# Shaping a nanobody against a putative acyl carrier protein

The target is a putative acyl carrier protein from Spiroplasma.

Target sequence: MNILEEIKKVFHENGIKQNITMDTVFKDLGIDSLDLMDLVIIAEKKLNVRIPDDKLMDINKVSDLVAIIEELKK

Starting nanobody, numbered sequentially along the chain: QVQLVESGGGLVQAGGSLRLSCGASGTSVRIRAFGWYRQASGKQRELVASILTESYIDYADSVKGRFTISRDNAKNTVYLQMNSLKPEDTAVYYCKALIYYGYGTHHYWGQGTQVTVSS

Modelled complex:
């Protein structure tokens, strides 16, 4: 399973048109923080994980999200 | 069905304070995240503040230091304390809730409460 590719699908299916890479900073996508939480929750469902609320504080870029999900999938 | 009801709006003079409340009814499931949005006449709706946990809170730059968002999980209620109000804060304020249960995320909006700040 490629976590980055699944995150890209979620974001693109929900209206994000920019290219998404491991280096993408979420603020640069022009979405507000509640919209970001919406996308993260959709990704949780798709990938069958639950990200602890305290780890959400550490998410600033796509690689942060990928790393958290990879750890949860172990 | 889940309903969000805002309260606490009104008319206040510049420099004054208001506290908005938004209660969620029709569910026992904990609200995952709340947000406060505002829409001034003729403008786009904008996020003012959002809260996931007591330490995961975000504010629009225009309200930082003046507004404080908080939540009461036992009541499924979000609050917005608005201090040092300016005429530019005049808008209809809406709460939004994200609820995660079972297989999906559900989005709910309140009907809005008017805040008017006179100079």
């Amino acid at each position: 399973m490629n976590i980055l590719e699944e995150i890209k699908k979620v974001f693109h299916e929900n209206g994000i048109k920019q290219n998404i890479t491991m280096d993408t900073v979420f603020k640069d996508l022009g979405i507000d923080s509640l919209d970001l939480m919406d996308l993260v929750i959709i990704a949780e469902k798709k990938l069958n994980v639950r990200i602890p609320d305290d780890k959400l504080m550490d998410i600033n870029k796509v690689s942060d999200l990928v790393a958290i999900i990879e750890e949860l999938k172990k | 069905q889940v309903q969000l009801v805002e309260s606490g709006g009104g008319l206040v003079q510049a420099g004054g304070s208001l506290r908005l409340s938004c209660g969620a009814s029709g569910t026992s499931v904990r609200i995952r995240a709340f947000g406060w949005y505002r829409q001034a006449s003729g403008k786009q709706r904008e996020l003012v503040a959002s809260i996931l946990t007591e330490s995961y809170i975000d504010y629009a730059d225009s309200v930082k230091g003046r507004f404080t968002i908080s939540r009461d999980n036992a009541k499924n209620t979000v609050y917005l304390q608005m201090n040092s109000l300016k005429p530019e804060d005049t808008a209809v304020y809406y709460c939004k809730a994200l609820i995660y249960y079972g297989y999906g995320t559900h989005h709910y909006w309140g009907q809005g409460t008017q805040v008017t700040v006179s100079s």

All structures and changes in binding here come from prediction, not measurement.

## 1. Position 32

R to L at position 32 leaves predicted binding about the same, so the starting design remains the incumbent. Leucine keeps the packing on target I41 and gives up salt bridges to target E44 and D53. Removing a positive charge beside target R50 may offset that loss.

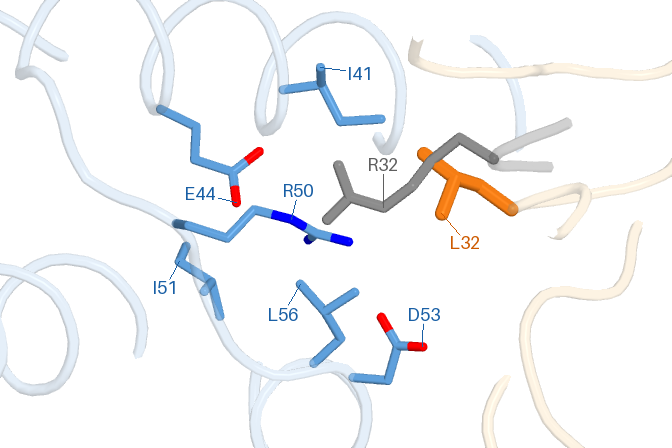
R to L at position 32 near target I41, E44, R50 and D53, with the old side chain gray, the new orange and the target blue. The close-ups each come from a single predicted structure, whose polar contacts are dashed; the text counts only contacts that most of the models share.

## 2. Positions 58, 100 and 105

D to N at position 58, Y to R at 100 and T to S at 105 are together expected to help, giving a new incumbent. In a shifted pose, asparagine adds a hydrogen bond to the backbone of target S33, and serine bonds to target D38. Arginine still rests on target I41 and pairs with E44, despite the nearby R50. Any of these could contribute.

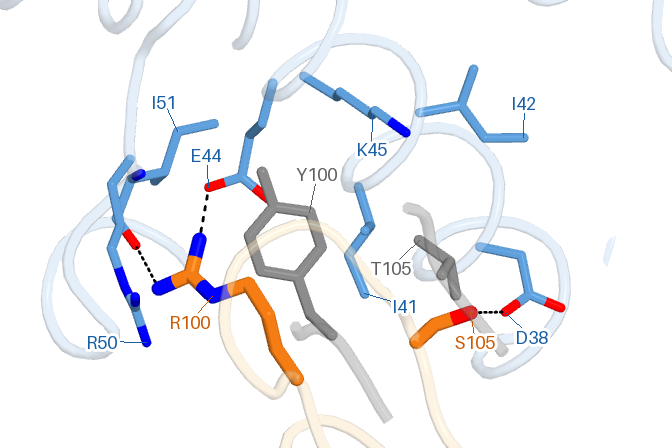
Y to R at position 100 and T to S at 105, with target D38, I41, E44 and R50.

## 3. Positions 50, 58 and 102

S to G at position 50, N to Y at 58 and G to P at 102 come out behind in the prediction and are dropped. No reliable binding arrangement emerges. The replaced serine and asparagine both hydrogen-bond to target S33, so an anchor may be lost.

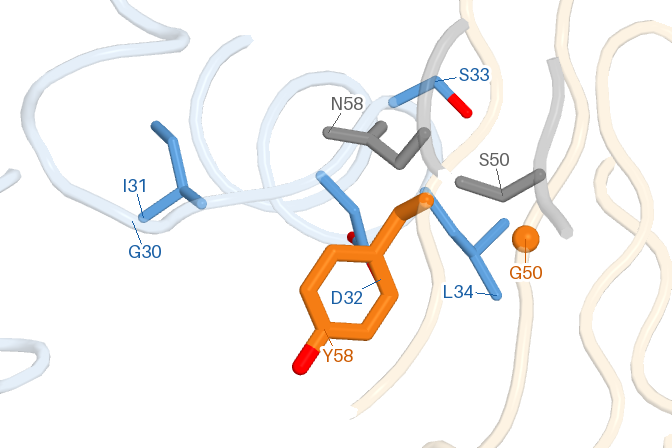
N to Y at position 58 and S to G at 50, beside target D32 and S33.

## 4. Position 104

G to D at position 104 is favored by the calculation and joins the incumbent. Both residues only graze target I41, so direct contacts do not explain the gain. Elsewhere, binder Y37 regains a hydrogen bond to target D32, and binder H107 meets target L34.

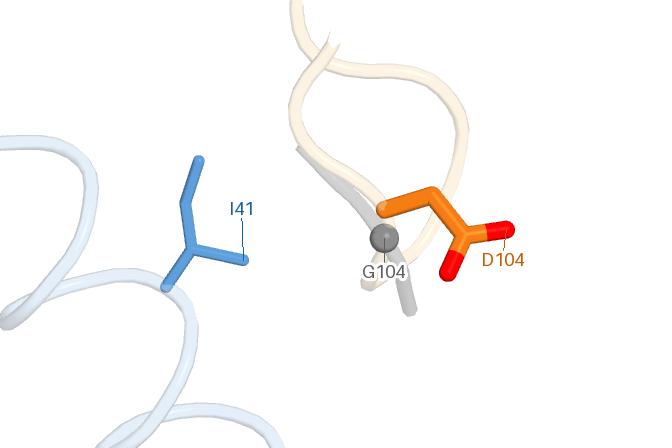
G to D at position 104, with target I41.

## 5. Positions 33, 56 and 58

A to Y at position 33, Y to T at 56 and N to E at 58 are expected to hurt, and the incumbent stays. The pose moves, and the new tyrosine bonds to target D53. Threonine touches target M57, abandoning the F26, K27, S33 and L36 patch that the old ring covers. Glutamate still bonds to target S33 but may be unwelcome near acidic D32.

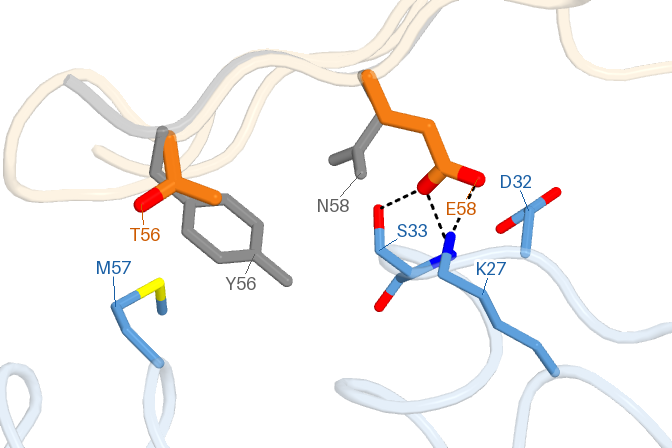
Y to T at position 56 and N to E at 58 near target K27, D32, S33 and M57, with the old binder overlaid on the new pose.

## 6. Position 58

Alone, N to Y at position 58 is disfavored by the calculation and discarded. Asparagine lies against target D32 and bonds to both the backbone and side chain of S33, whereas tyrosine finds no lasting contact. The ring is probably too bulky for this polar site.

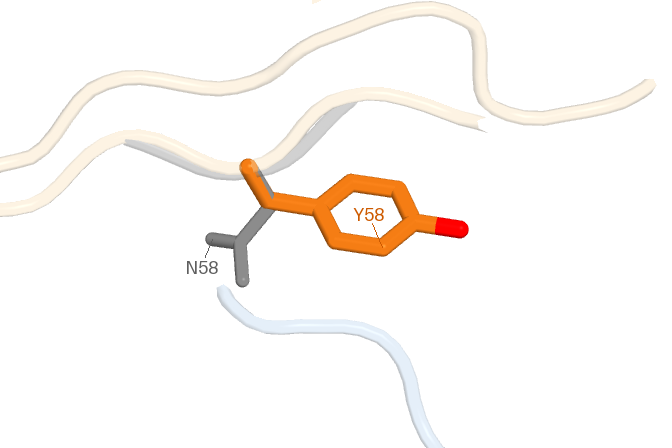
N to Y at position 58, with the old binder overlaid on the new pose and no target residue near enough to draw.

## 7. Position 55

S to L at position 55 makes little difference to the prediction and is not kept. Either residue merely brushes target M57, suggesting that the extra hydrophobic surface goes unused.

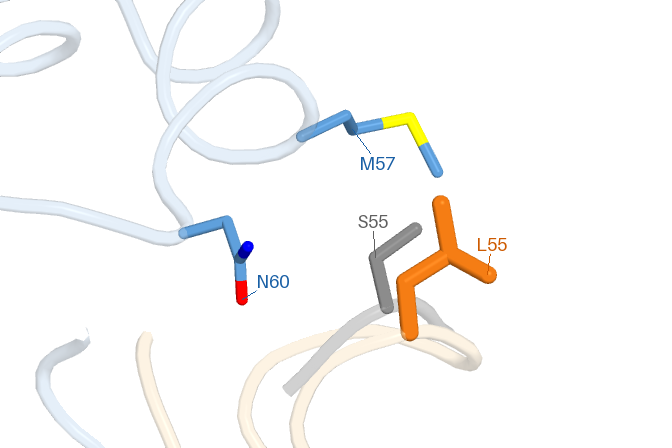
S to L at position 55, with target M57 and N60.

## 8. Positions 98, 103 and 104

With L to F at position 98, Y to L at 103 and D to E at 104, the mutant falls behind the incumbent in the prediction. Phenylalanine adds contact with target D38, and glutamate pairs with target K45. Leucine, however, loses tyrosine's hydrogen bond to the backbone of target V49, and binder N58 loses one to target S33. These losses may outweigh the gains.

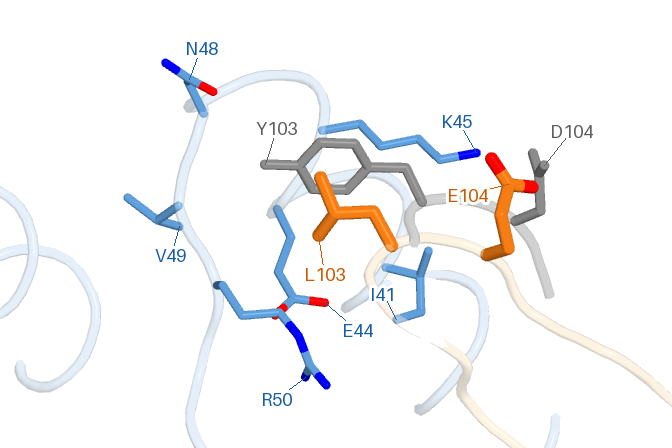
Y to L at position 103 and D to E at 104, with target E44, K45 and V49.

## 9. Positions 34, 53 and 104

F to M at position 34, T to S at 53 and D to E at 104 come out ahead in the prediction, and all are carried forward. Serine trades threonine's packing on target L56 for a hydrogen bond to the backbone of M57. The other two residues scarcely reach the target, which makes serine a plausible but unproven source of the gain.

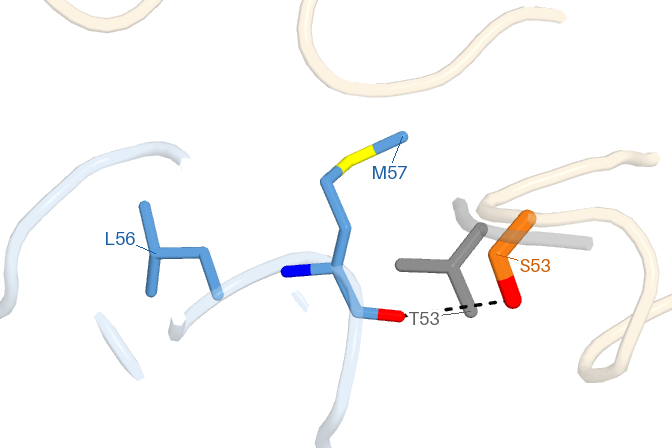
T to S at position 53, with target L56 and M57.

## 10. Position 102

G to Y at position 102 is neutral in the calculation, so glycine stays. The new hydrogen bond to target R50 uses the binder's backbone and needs no aromatic ring.

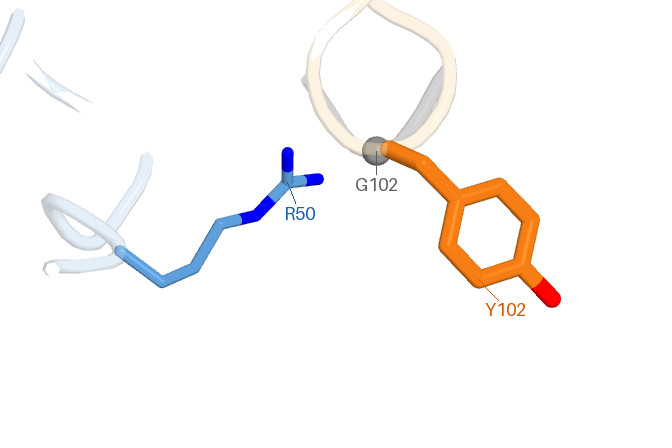
G to Y at position 102, with target R50.

## 11. Position 32

R to L at position 32, made in the current incumbent, is expected to help and is adopted. Arginine here engages only target D53, while leucine nestles against target M37, D53 and L56. The contrast with the first mutant probably reflects context: binder R100 now pairs with target E44, leaving less to lose, and the altered pose offers leucine hydrophobic neighbors.

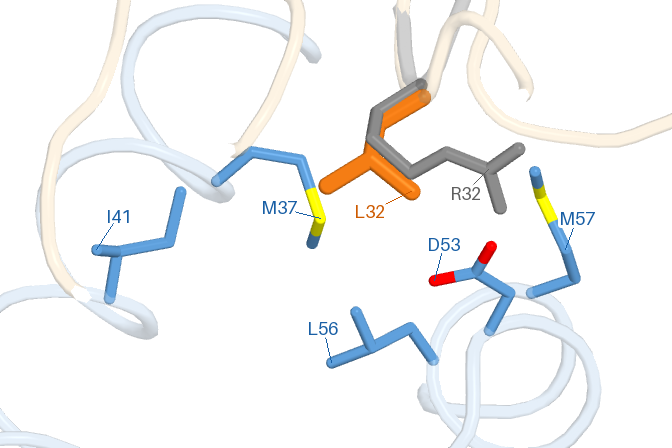
R to L at position 32, with target M37, D53 and L56.

## 12. Positions 30, 103 and 105

R to S at position 30, Y to E at 103 and S to A at 105 are disfavored by the calculation and set aside. Position 30 is peripheral either way. Glutamate forfeits tyrosine's contacts with target E44, K45, N48 and V49, and alanine lacks the hydroxyl that bonds to target D38. Either loss could matter.

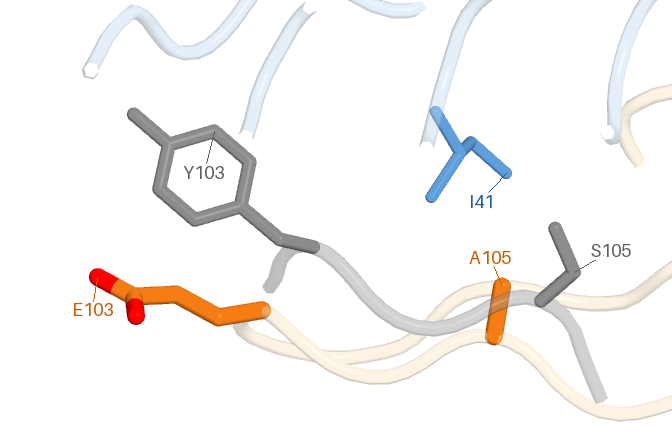
Y to E at position 103 and S to A at 105 near target I41, with the old binder overlaid on the new pose.

## 13. Positions 52, 57 and 58

L to G at position 52, I to L at 57 and N to E at 58 leave this mutant far behind the incumbent in the prediction. Glycine removes the side chain covering target M37 and M57, probably a costly gap. Glutamate keeps the bonds to target S33 but loses contact with I31 and D32. Binder position 57 has little contact to lose.

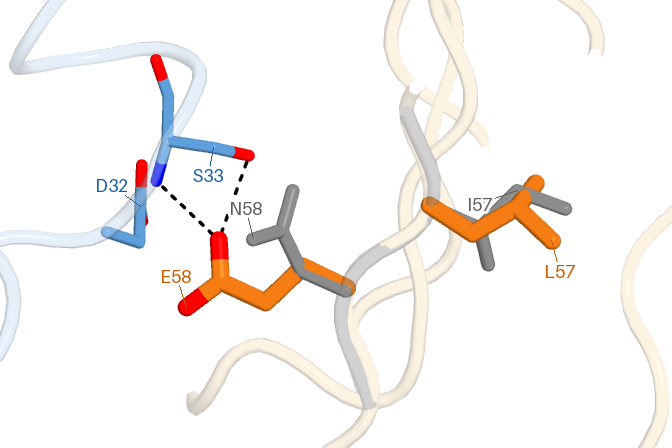
N to E at position 58 and I to L at 57 near target D32 and S33, with the old binder overlaid on the new pose.

## 14. Positions 32, 33 and 53

L to R at position 32, A to Y at 33 and S to H at 53 are expected to hurt greatly, and none is kept. Arginine and tyrosine both bond to target D53, and histidine to the backbone of target I59. Yet alanine's fit against target S33 and L34 disappears, and binder L52 and N58 each lose a bond to target S33. The added bulk may unseat this region.

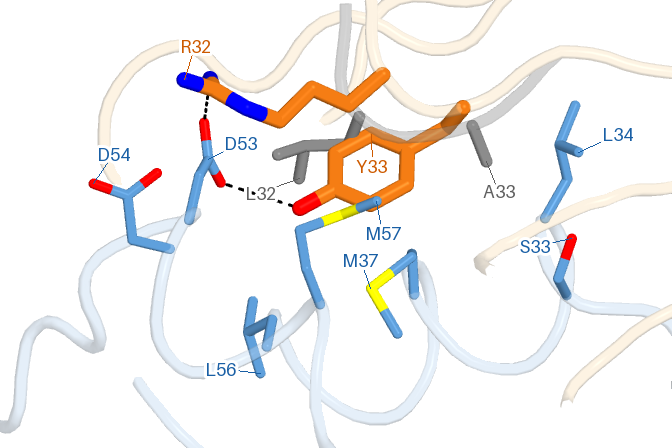
L to R at position 32 and A to Y at 33, with target S33, L34, M37 and D53.

## 15. Position 33

A to T at position 33 comes out about level in the prediction, and alanine remains. Threonine gains a hydrogen bond to target S33 while binder L52 and N58 each lose one, apparently an even trade.

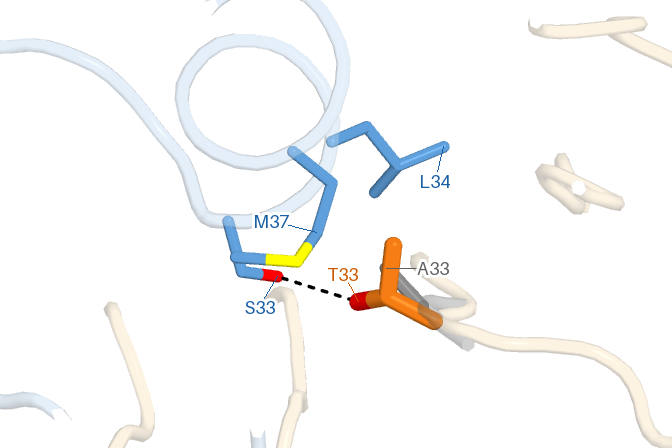
A to T at position 33, with target S33, L34 and M37.

## 16. Position 103

By itself, Y to L at position 103 is expected to hurt, so tyrosine stays. Leucine still leans on target E44 and K45 but cannot hydrogen-bond to N48 or the V49 backbone. A new salt bridge from binder E104 to target K45 seems insufficient compensation.

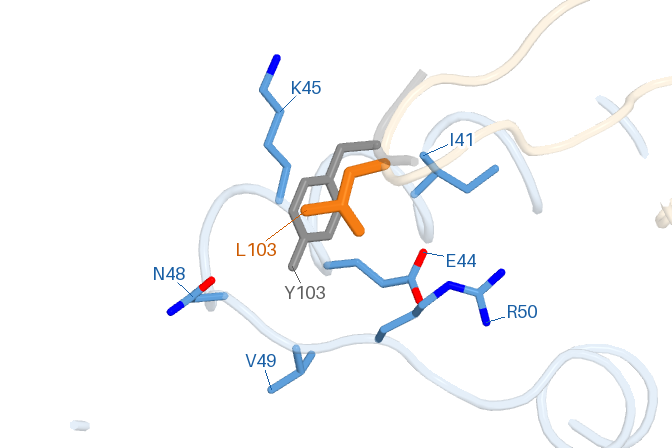
Y to L at position 103, with target E44, K45, N48 and V49.

## 17. Position 53

S to W at position 53 is disfavored by the calculation, leaving the incumbent unchanged. Tryptophan touches target M57 but lacks serine's hydrogen bond to its backbone, and binder L32 and L52 each lose some packing. The large ring may crowd its neighbors.

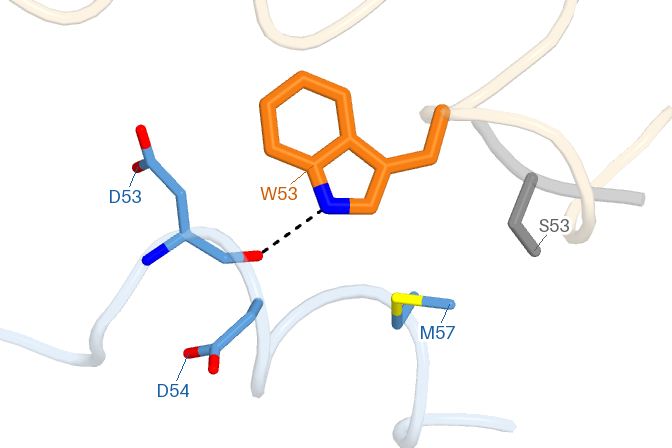
S to W at position 53, with target D53, D54 and M57.

## 18. Positions 51, 57 and 100

I to E at position 51, I to D at 57 and R to F at 100 come out far behind in the prediction and are dropped. The complex cannot be modelled with confidence. Phenylalanine cannot reproduce arginine's salt bridges to target E44 and D53. The isoleucines hardly meet the target, but replacing them with charges could disturb the nanobody's own packing.

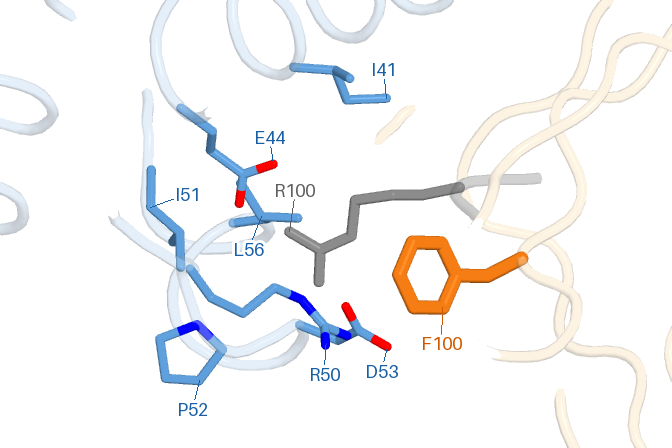
R to F at position 100, with target I41, E44, R50 and D53.

## The resulting design

The best design overall is mutant 11: QVQLVESGGGLVQAGGSLRLSCGASGTSVRILAMGWYRQASGKQRELVASILSESYINYADSVKGRFTISRDNAKNTVYLQMNSLKPEDTAVYYCKALIRYGYESHHYWGQGTQVTVSS

It carries L32, M34, S53, N58, R100, E104 and S105. It comes out far ahead of the start in the prediction, with a confidently modelled interface.

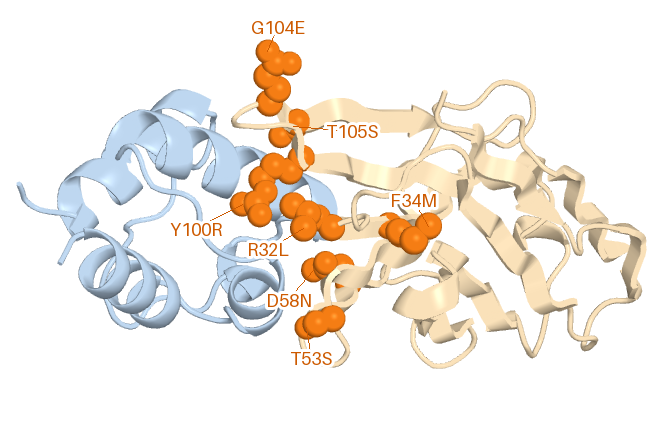
The final complex, with the target pale blue, the binder pale orange and side chains that differ from the start as orange spheres.

## What this target wants

Around target I31 to L34, the predictions favor compact binder residues: A33 for a close fit, and S50 and N58 for hydrogen bonds to target S33. Alongside, the ring of binder Y56 covers target F26, K27 and L36.

Over target M37 and its hydrophobic neighbors, they favor leucines at binder positions 32, 52 and 98, with a small polar S53 bonding to the backbone of target M57.

On the charged surface, they favor binder R100 pairing with target E44 and D53, and binder S105 and H107 bonding to target D38. Tyrosine at binder position 103 supplies both packing and hydrogen bonds.

The predictions argue against large rings at binder positions 53 and 58, and against leucine at 103. Tyrosine at 33, glutamate at 58, smaller residues at 50, 52 or 56, and loss of R100 also look unfavorable, though each is seen only alongside other mutations.